The binder covers a patch of Ribonuclease H where helices meet the edge of a sheet, a surface of aromatic and aliphatic side chains mixed with charged ones. The binder itself is a 69-residue miniprotein of three helices.

Target sequence: MELQNPPENRHDTVLPLPLCVNANAWAVDAACSGNPGPMEYQCIDLATGQRIFHFGPTMGTNNIGEFLAIVHALALMEKQGITNKVIYSDSYNAILWVNKKKCKTTLEHNNKTTELHNIIARAEQWLRTHNVTTPIIKWETKEWGEIPADFGRKK

Starting binder: QSEREREFIREIERRIEEVRRDSRGLSYEEKQRRLERKVRRYRRERGLSEEEYERFSRLASLYFILILD

A model of the two together, with the target as the first chain:
């Protein structure tokens, strides 16, 4: 029988995760310079360290980005037939908004934000028309460090 | 309100509907490839700048995930 060590890069590319974290998971996070300002979000596979998706920059807010990141992950999991993973987010507000199926943003409706509000409406509609069973779990930054999807910006 | 952005949304939704209609029974990945071809065609037809194309493509991908069943 053959004994083959995994490639060393496989170990080096796997994120160091606390023992209590489920590695069979996607992590999402958003960044925004300003409120409102250029907003973006991304999703990282915790098992592999690969980026699953990225969106932006576009006019928005951090809370909107956090909300959309979760819905994007849910919708993509559904499209790919993924039923056995969890989603981590470090945003209490975004998790609450997804659970209530309503993005409670105060962002003004105007010609610079119309596209984003259309996206929000589509995400809310998606939540209303799908039975979401995927666990969405709060990432505990104080105990676990920065969520792996963090953009790593200075300061 | 920007007319260009409303046009982008309409054109994205139309192309997603074309993919839905024309790719029944095909895998999500094949439907995604078909959308990508339509997005590239739209760029050529409308002469989109690189920035406009990137924005159109990202929006198309997001709308595709949210509304294509």
């Amino acid at each position: 029988m053959e004994l083959q060590n995994p490639p060393e890069n496989r170990h080096d590319t796997v994120l160091p995760l606390p023992l209590c974290v489920n590695a069979n998971a996607w992590a999402v996070d958003a960044a925004c310079s300003g409120n409102p300002g250029p907003m973006e979000y991304q999703c990282i596979d915790l098992a592999t360290g690969q980026r699953i998706f990225h969106f932006g920059p576009t006019m928005g807010t951090n809370n909107i980005g956090e909300f959309l990141a979760i819905v994007h992950a849910l919708a993509l999991m559904e499209k790919q037939g993924i039923t056995n993973k969890v989603i981590y987010s470090d945003s209490y507000n975004a998790i609450l908004w997804v659970n209530k199926k309503k993005c409670k943003t105060t962002l003004e409706h105007n010609n610079k934000t119309t596209e984003l509000h259309n996206i929000i409406a589509r995400a809310e509609q998606w939540l209303r028309t799908h039975n979401v069973t995927t666990p969405i779990i709060k990432w505990e930054t104080k105990e676990w460090g920065e969520i792996p999807a963090d953009f790593g910006r200075k300061k | 309100q920007s007319e260009r952005e409303r046009e982008f949304i309409r054109e994205i939704e139309r192309r997603i509907e074309e993919v839905r209609r024309d790719s029944r029974g095909l895998s999500y990945e094949e439907k995604q490839r078909r959308l990508e071809r339509k997005v590239r065609r739209y760029r050529r037809e409308r002469g989109l700048s690189e920035e406009e194309y990137e924005r159109f493509s990202r929006l198309a991908s997001l709308y595709f995930i949210l509304i294509l069943d």

At the start, the binder's third helix lies across target Phe55, His72, Ala75, Leu76, Ile119, Arg122, Ala123 and Trp126. Its first helix reaches target Glu115 and Arg122, and its second meets Leu76 and Lys79. All structures and outcomes here come from computation, not from experiment. Every mutation is in the binder, and each variant is built on and compared with the best design so far.

Problem: Could L66A with L68Y boost the binder's predicted affinity?

Solution: No, predicted binding falls greatly. Binder Leu66 rests against target Arg122, Ala123 and Trp126, while the backbone of binder Leu68 hydrogen-bonds to target Lys79. The variant cannot be placed reliably. Alanine plausibly leaves a hydrophobic hollow unfilled, though the tyrosine may share the blame.

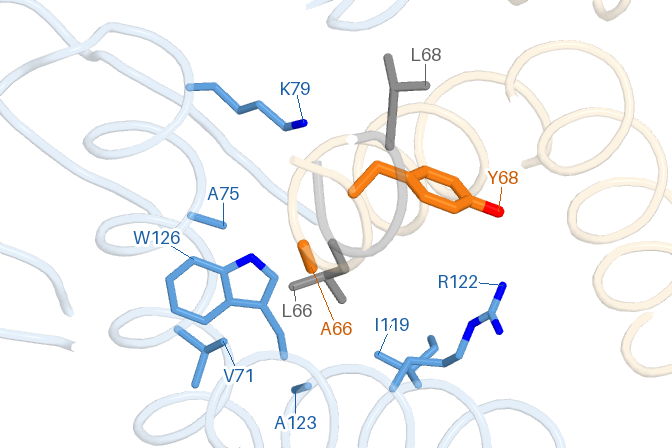
L66A and L68Y near target Lys79, Arg122 and Trp126, with old side chains gray, new ones orange and target residues blue. These views use one predicted model apiece and draw its polar contacts as dashes; only those that persist from model to model count as bonds in the text.

Problem: Estimate whether combining Y28E, L62G and L68E improves, impairs or maintains modelled binding.

Solution: It is predicted to impair binding severely. Binder Tyr28 normally lies against target Leu76 and Lys79, and binder Leu62 against target Phe55, His72 and Ile119. With these and binder Leu68 replaced, no convincing complex forms in the model, perhaps because so much nonpolar surface is gone.

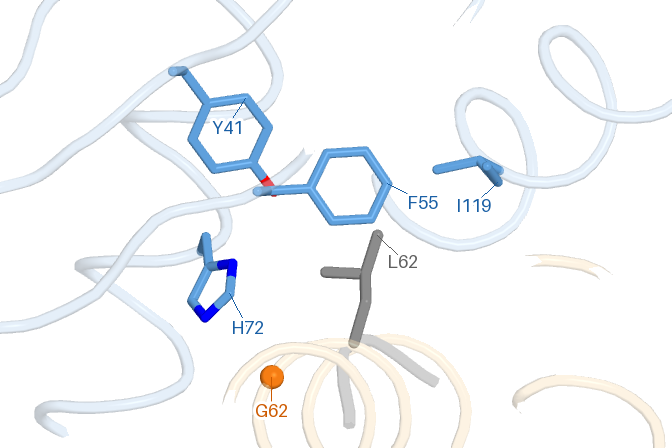
L62G beside target Phe55, His72 and Ile119.

Problem: What is the net effect of Q1L with I65W?

Solution: A large predicted loss in binding. Beforehand, binder Gln1 touches target Asn111, and binder Ile65 fits against target Ala75 and Leu76; afterward, the binding position is uncertain. Tryptophan may be too bulky to sit so near the target helix, although it is not tested alone.

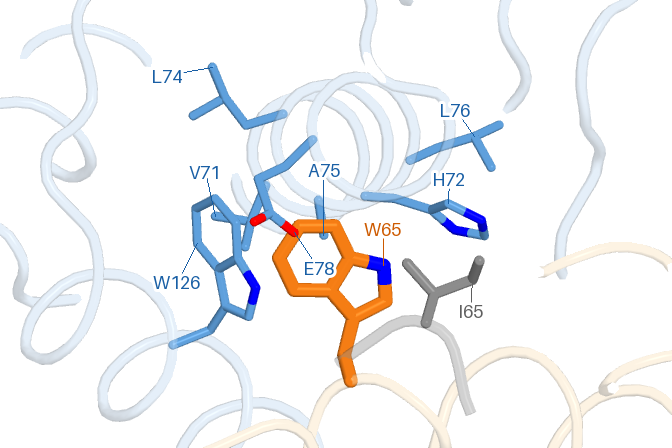
I65W near target Ala75 and Leu76, with the variant laid onto the earlier pose.

Problem: Would you expect R58Y, L62A and I65H to make the binder stick better?

Solution: No, predicted binding is far worse. Binder Arg58 and Leu62 both lean on target Phe55, and binder Ile65 covers target Ala75 and Leu76. The variant finds no dependable fit. A shortened side chain at 62 and a polar one at 65 could each spoil this hydrophobic face.

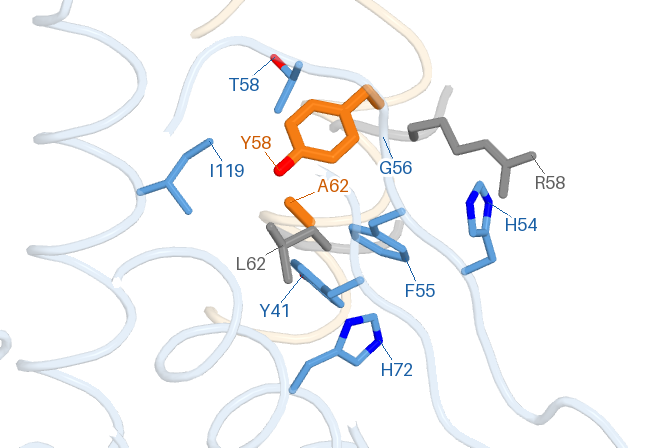
R58Y and L62A around target Phe55, His72 and Ile119.

Problem: Are S2R, E5D and D69Y predicted to make this a weaker binder?

Solution: Yes, a much weaker one by prediction, with no trustworthy placement. Originally, binder Ser2 only grazes target Asn111, while binder Glu5 and Asp69 sit near the like charges of target Glu115 and Glu78. These marginal contacts do not explain so large a loss.

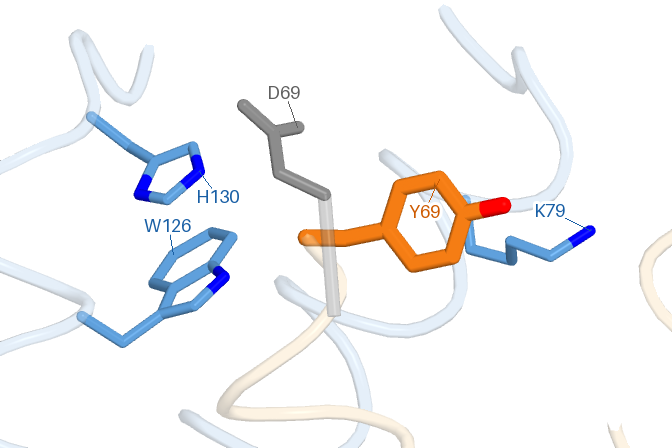
D69Y near target Lys79, Trp126 and His130.

Problem: Could L59Y with L66V strengthen computed binding?

Solution: No, the pair is expected to weaken binding sharply. Binder Leu59 contacts target Glu115 and Ile119, and binder Leu66 reaches target Trp126, but the variant has no clear position on the target. Valine is shorter than leucine and less comfortable in a helix, and tyrosine may crowd its neighbours; either could be responsible.

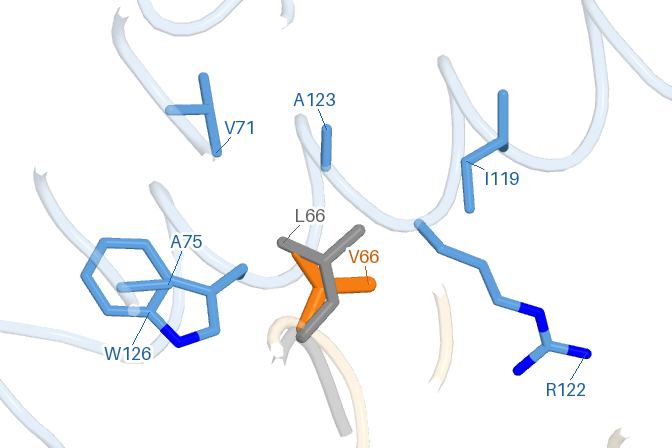
L66V beside target Arg122, Ala123 and Trp126.

Problem: Estimate whether L62G alone improves, impairs or maintains predicted binding.

Solution: Modelled binding is severely impaired. Removing only the side chain that meets target Phe55, His72 and Ile119 leaves the model without a reliable complex. Binder Leu62 therefore looks like an anchor, though glycine may also loosen the helix. This mutation could suffice to explain the earlier loss in which it takes part.

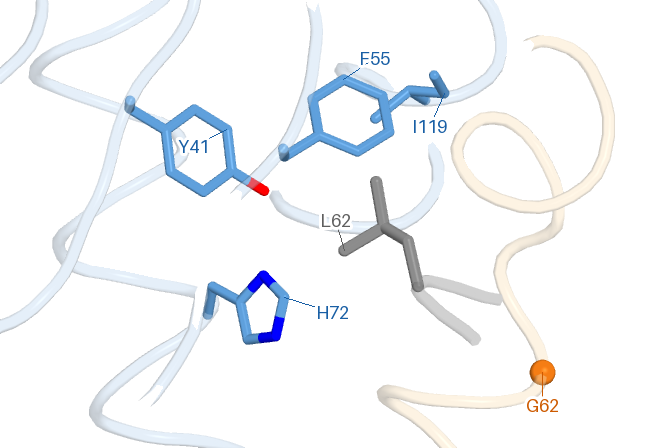
L62G near target Tyr41, Phe55, His72 and Ile119, with the variant laid onto the earlier pose.

Problem: What is the net effect of Q1T?

Solution: No net effect is predicted. Threonine gives up the glutamine's contact with target Asn111, while binder Glu5 settles against target Glu115. The contact at the chain's tip seems dispensable, and the starting design stays.

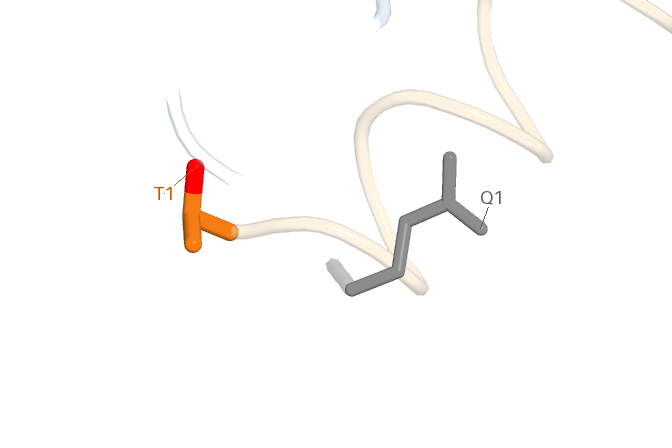
Q1T, with the old binder laid onto the new pose and no target residue near enough to draw.

Problem: Would you expect Q1S with I67L to make the binder stick better?

Solution: No, predicted binding stays roughly where it is. Serine also lets go of target Asn111, and binder Glu5 again meets target Glu115. Binder Leu67 lies against target Arg122 just as isoleucine does, as suits a conservative swap. Neither mutation is kept.

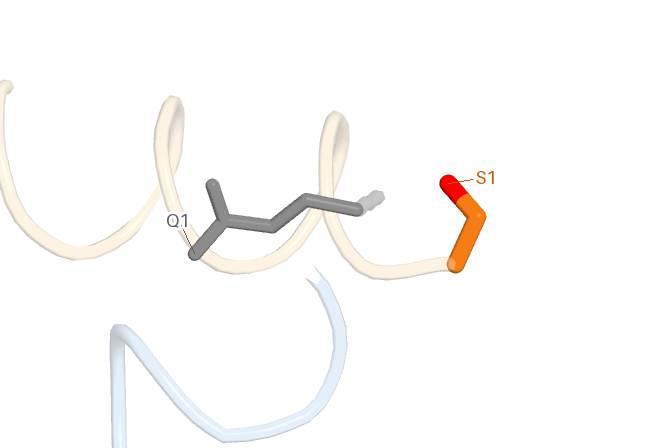
Q1S, with the old binder laid onto the new pose and no target residue near enough to draw.

Problem: Are I9V and Y28F expected to make this a weaker binder?

Solution: Not weaker; it is predicted to be stronger. Binder Val9 keeps target Glu115 but drops Asn118, and binder Phe28 keeps target Lys79 but drops Leu76. Binder Leu59 and Tyr63 also part from target Glu115 and Arg122, respectively. Lost packing hardly explains a gain, but binder Glu5 is no longer close to target Glu115, which may ease repulsion. Both mutations carry forward, their shares unknown.

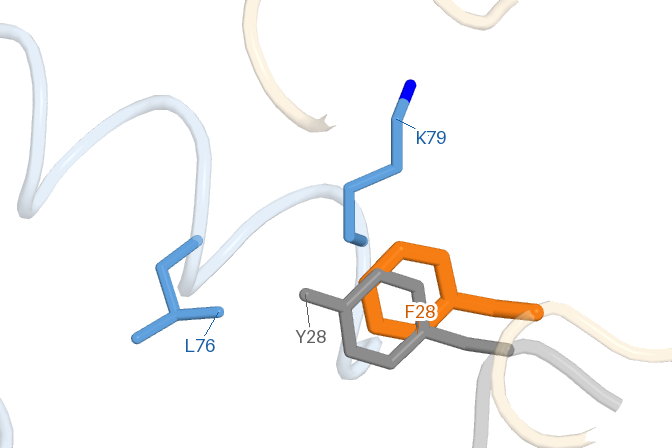
Y28F beside target Leu76 and Lys79.

Problem: Could I65M boost modelled affinity?

Solution: No, it is predicted to weaken binding. In the best design so far, binder Ile65 touches target His72, Ala75 and Leu76, whereas methionine retains only Leu76. Hydrophobicity alone seems insufficient here: a long, flexible chain probably fits less snugly than a compact, branched one.

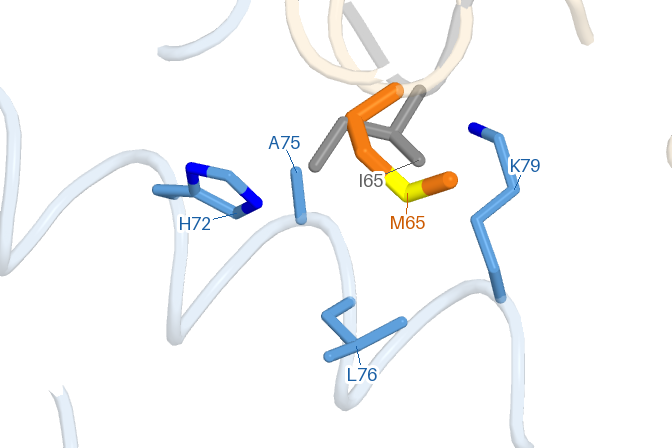
I65M near target His72, Ala75 and Leu76.

Problem: Estimate whether L62S with L66I improves, impairs or maintains computed binding.

Solution: It is expected to impair binding greatly. The two binder leucines span the target from Phe55 to Trp126, and without them no credible arrangement emerges. Small, polar serine probably leaves the same gap as glycine, so we cannot tell whether isoleucine at 66 is tolerable by itself.

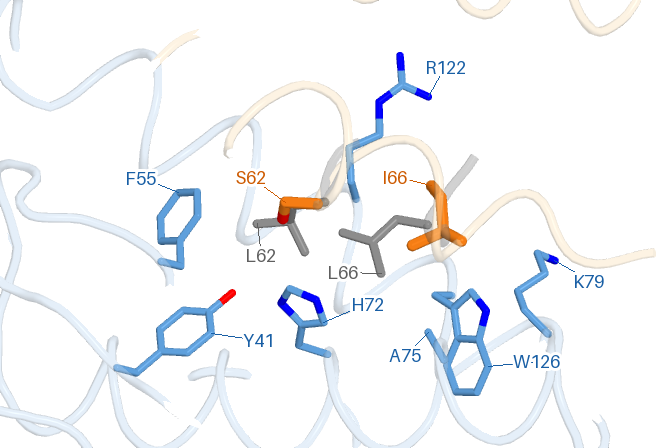
L66I and L62S near target Phe55, His72, Arg122 and Trp126, with the variant laid onto the earlier pose.

Problem: What is the net effect of F28A with L68N?

Solution: A predicted net loss. Alanine scarcely reaches target Lys79, where the ring had rested, and binder position 68 trades its backbone hydrogen bond to that lysine for a bond to target His130. The binder shifts: its Arg55 forms a salt bridge with target Glu115, its Leu59 moves from target Phe55 to Glu115 and Ile119, and its Val9 and Ile67 lose contacts. Holding target Lys79 may help keep the binder in register.

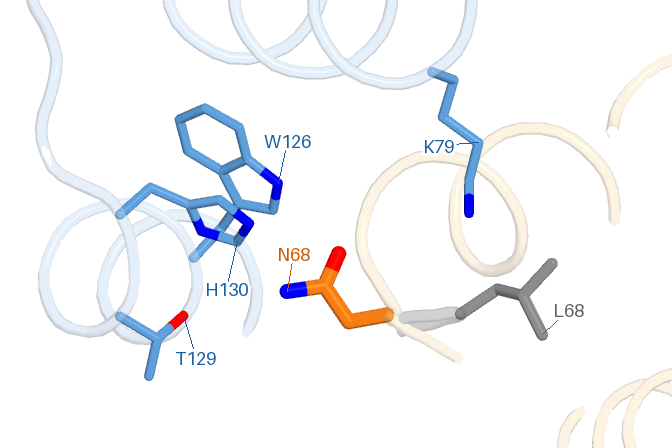
L68N near target Lys79, Thr129 and His130.

Problem: Do you expect F28Y, R58P and D69N to make the binder stick better?

Solution: No, computed binding is far worse. Binder Tyr28 regains target Leu76, and binder Asn69 only brushes target Lys79, as aspartate does. Binder Pro58 touches target Phe55 but loses the arginine's hydrogen bond and packing with target His54. Proline lacks a backbone NH and may distort the main binding helix, making it the leading suspect.

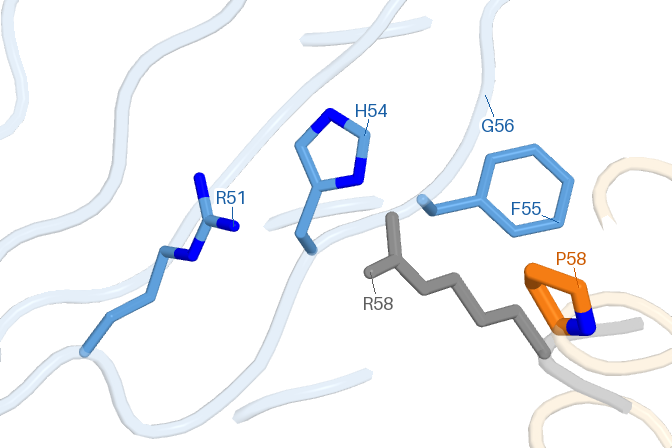
R58P beside target Arg51, His54 and Phe55.

Problem: Is I65V predicted to make this a weaker binder?

Solution: No, modelled binding is in fact stronger. Valine keeps target Ala75 and Leu76 and exchanges His72 for Lys79. Elsewhere, binder Glu5 hydrogen-bonds to target Thr58, binder Phe28 reaches target Gln80, and binder Tyr63 regains target Arg122. Trimming one carbon while keeping the branch may let the binder seat more closely, consistent with the losses in variants carrying methionine, histidine or tryptophan here. I65V carries forward.

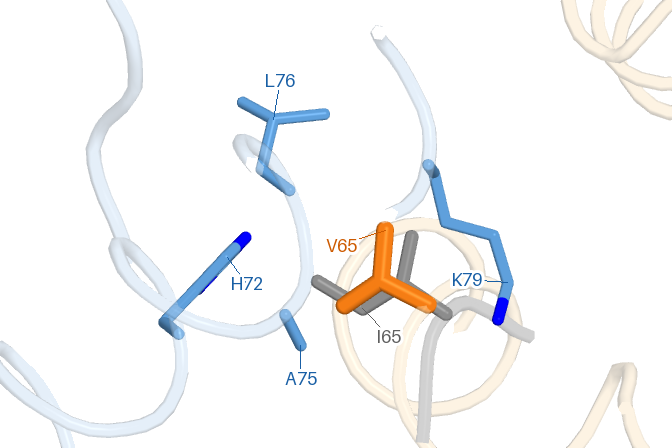
I65V near target His72, Ala75, Leu76 and Lys79.

Problem: Could E5Q, F28Q and L68E together boost computed affinity?

Solution: No, they are predicted to reduce it greatly. Binder Gln28 holds target Lys79 but loses the ring's contacts with Leu76 and Gln80. Binder Gln5 hydrogen-bonds to target Glu115 instead of Thr58, and binder Glu68 to target Thr129 and His130. The backbone bond to target Lys79 passes to binder Phe64, and binder Leu66 leaves target Arg122. The new hydrogen bonds apparently cannot repay the lost packing.

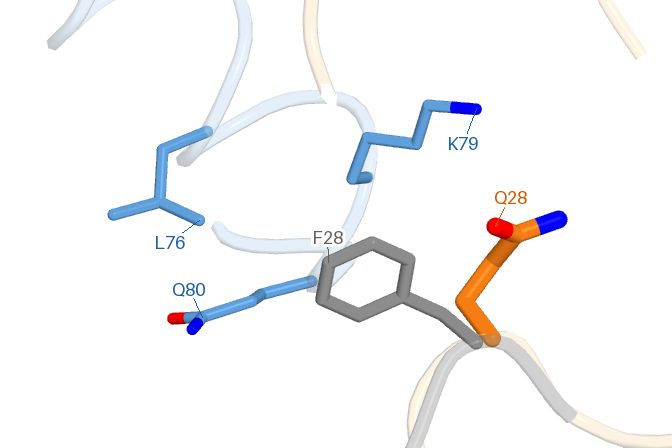
F28Q beside target Leu76, Lys79 and Gln80.

Problem: Estimate whether combining S2A, R55E and R58S improves, impairs or maintains modelled binding.

Solution: It is predicted to improve binding. Binder Glu55 rests on target Thr58, where arginine has no steady partner. Binder Ser58 gives up target His54 but keeps Phe55 and the hydrogen bond to the Gly56 backbone. Binder Ala2 loses serine's bond to the backbone of target Asn111, binder Glu5 releases target Thr58, and binder Arg6 replaces Val9 against target Glu115. Less positive charge near target Arg51 might help, but no single mutation can be credited. All three carry forward.

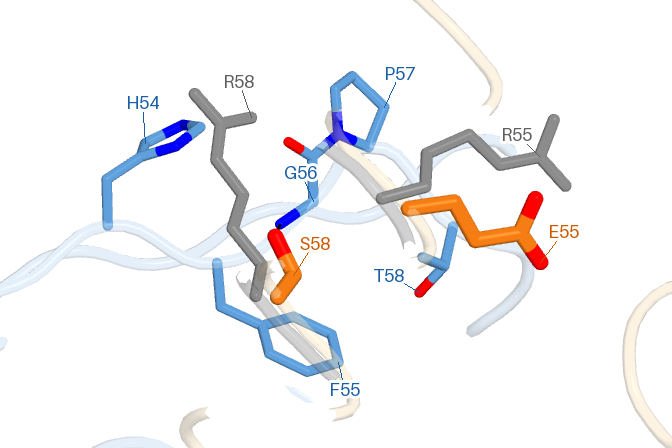
R58S and R55E along target His54, Phe55, Gly56 and Thr58.

Problem: What is the net effect of Q32R?

Solution: Essentially none is predicted. Binder Gln32 has no lasting contact, and arginine merely skims target Leu76 and Gln80, probably too lightly to matter. The mutation is not kept.

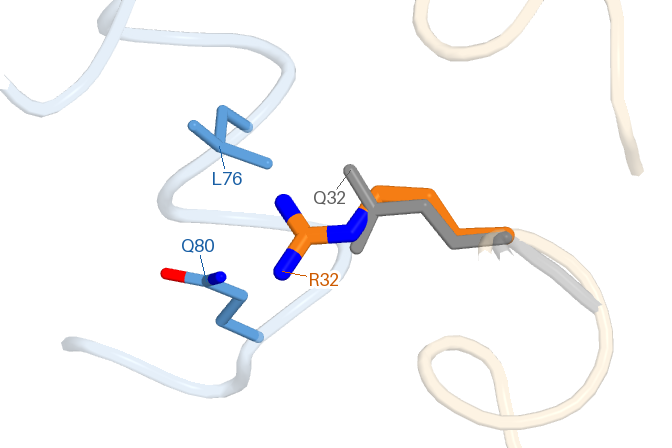
Q32R near target Leu76 and Gln80.

Problem: Would you expect E13L with Q32R to make the binder stick better?

Solution: No, predicted binding stays about level. Binder Arg32 again skims the edge, while leucine replaces binder Glu13's salt bridge to target Arg122 with a glancing touch. Since Q32R alone is neutral, that bridge seems to add little. Neither mutation is kept.

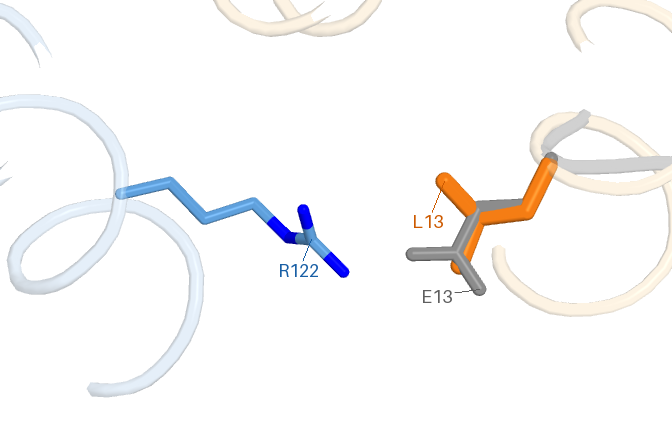
E13L beside target Arg122.

The best design overall carries S2A, I9V, Y28F, R55E, R58S and I65V, and it is predicted to bind far better than the start, with a confidently modelled interface.

Final binder: QAEREREFVREIERRIEEVRRDSRGLSFEEKQRRLERKVRRYRRERGLSEEEYEEFSSLASLYFVLILD

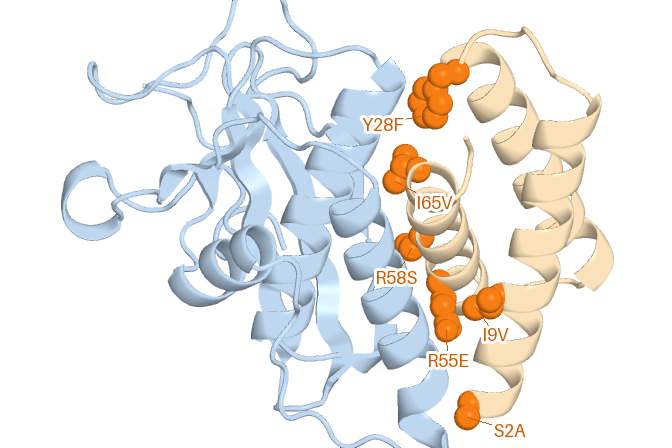
The final complex, with the target pale blue, the binder pale orange and side chains that differ from the start as orange spheres.

For this target, the predictions favor a binder with an intact third helix and a hydrophobic face. Leucine at 62, against target Phe55 and His72, is the clearest requirement. Leucine at 66, against target Arg122, Ala123 and Trp126, also looks important, though it is never changed alone. Position 65 does best with small, branched valine over target Ala75 and Leu76.

Around that core, the favored binder has phenylalanine at 28 against target Leu76, Lys79 and Gln80, and a backbone hydrogen bond from its Leu68 to that lysine. It meets the target's sheet edge with glutamate at 55 and serine at 58. These preferences rest on combined mutations, while the swaps tried at binder positions 13, 32 and 67, and small polar residues at 1, matter little. The predictions argue against shrinking the central leucines, enlarging position 65, removing the ring at 28, putting proline in the binding helix, and trading nonpolar packing for hydrogen bonds at the rim.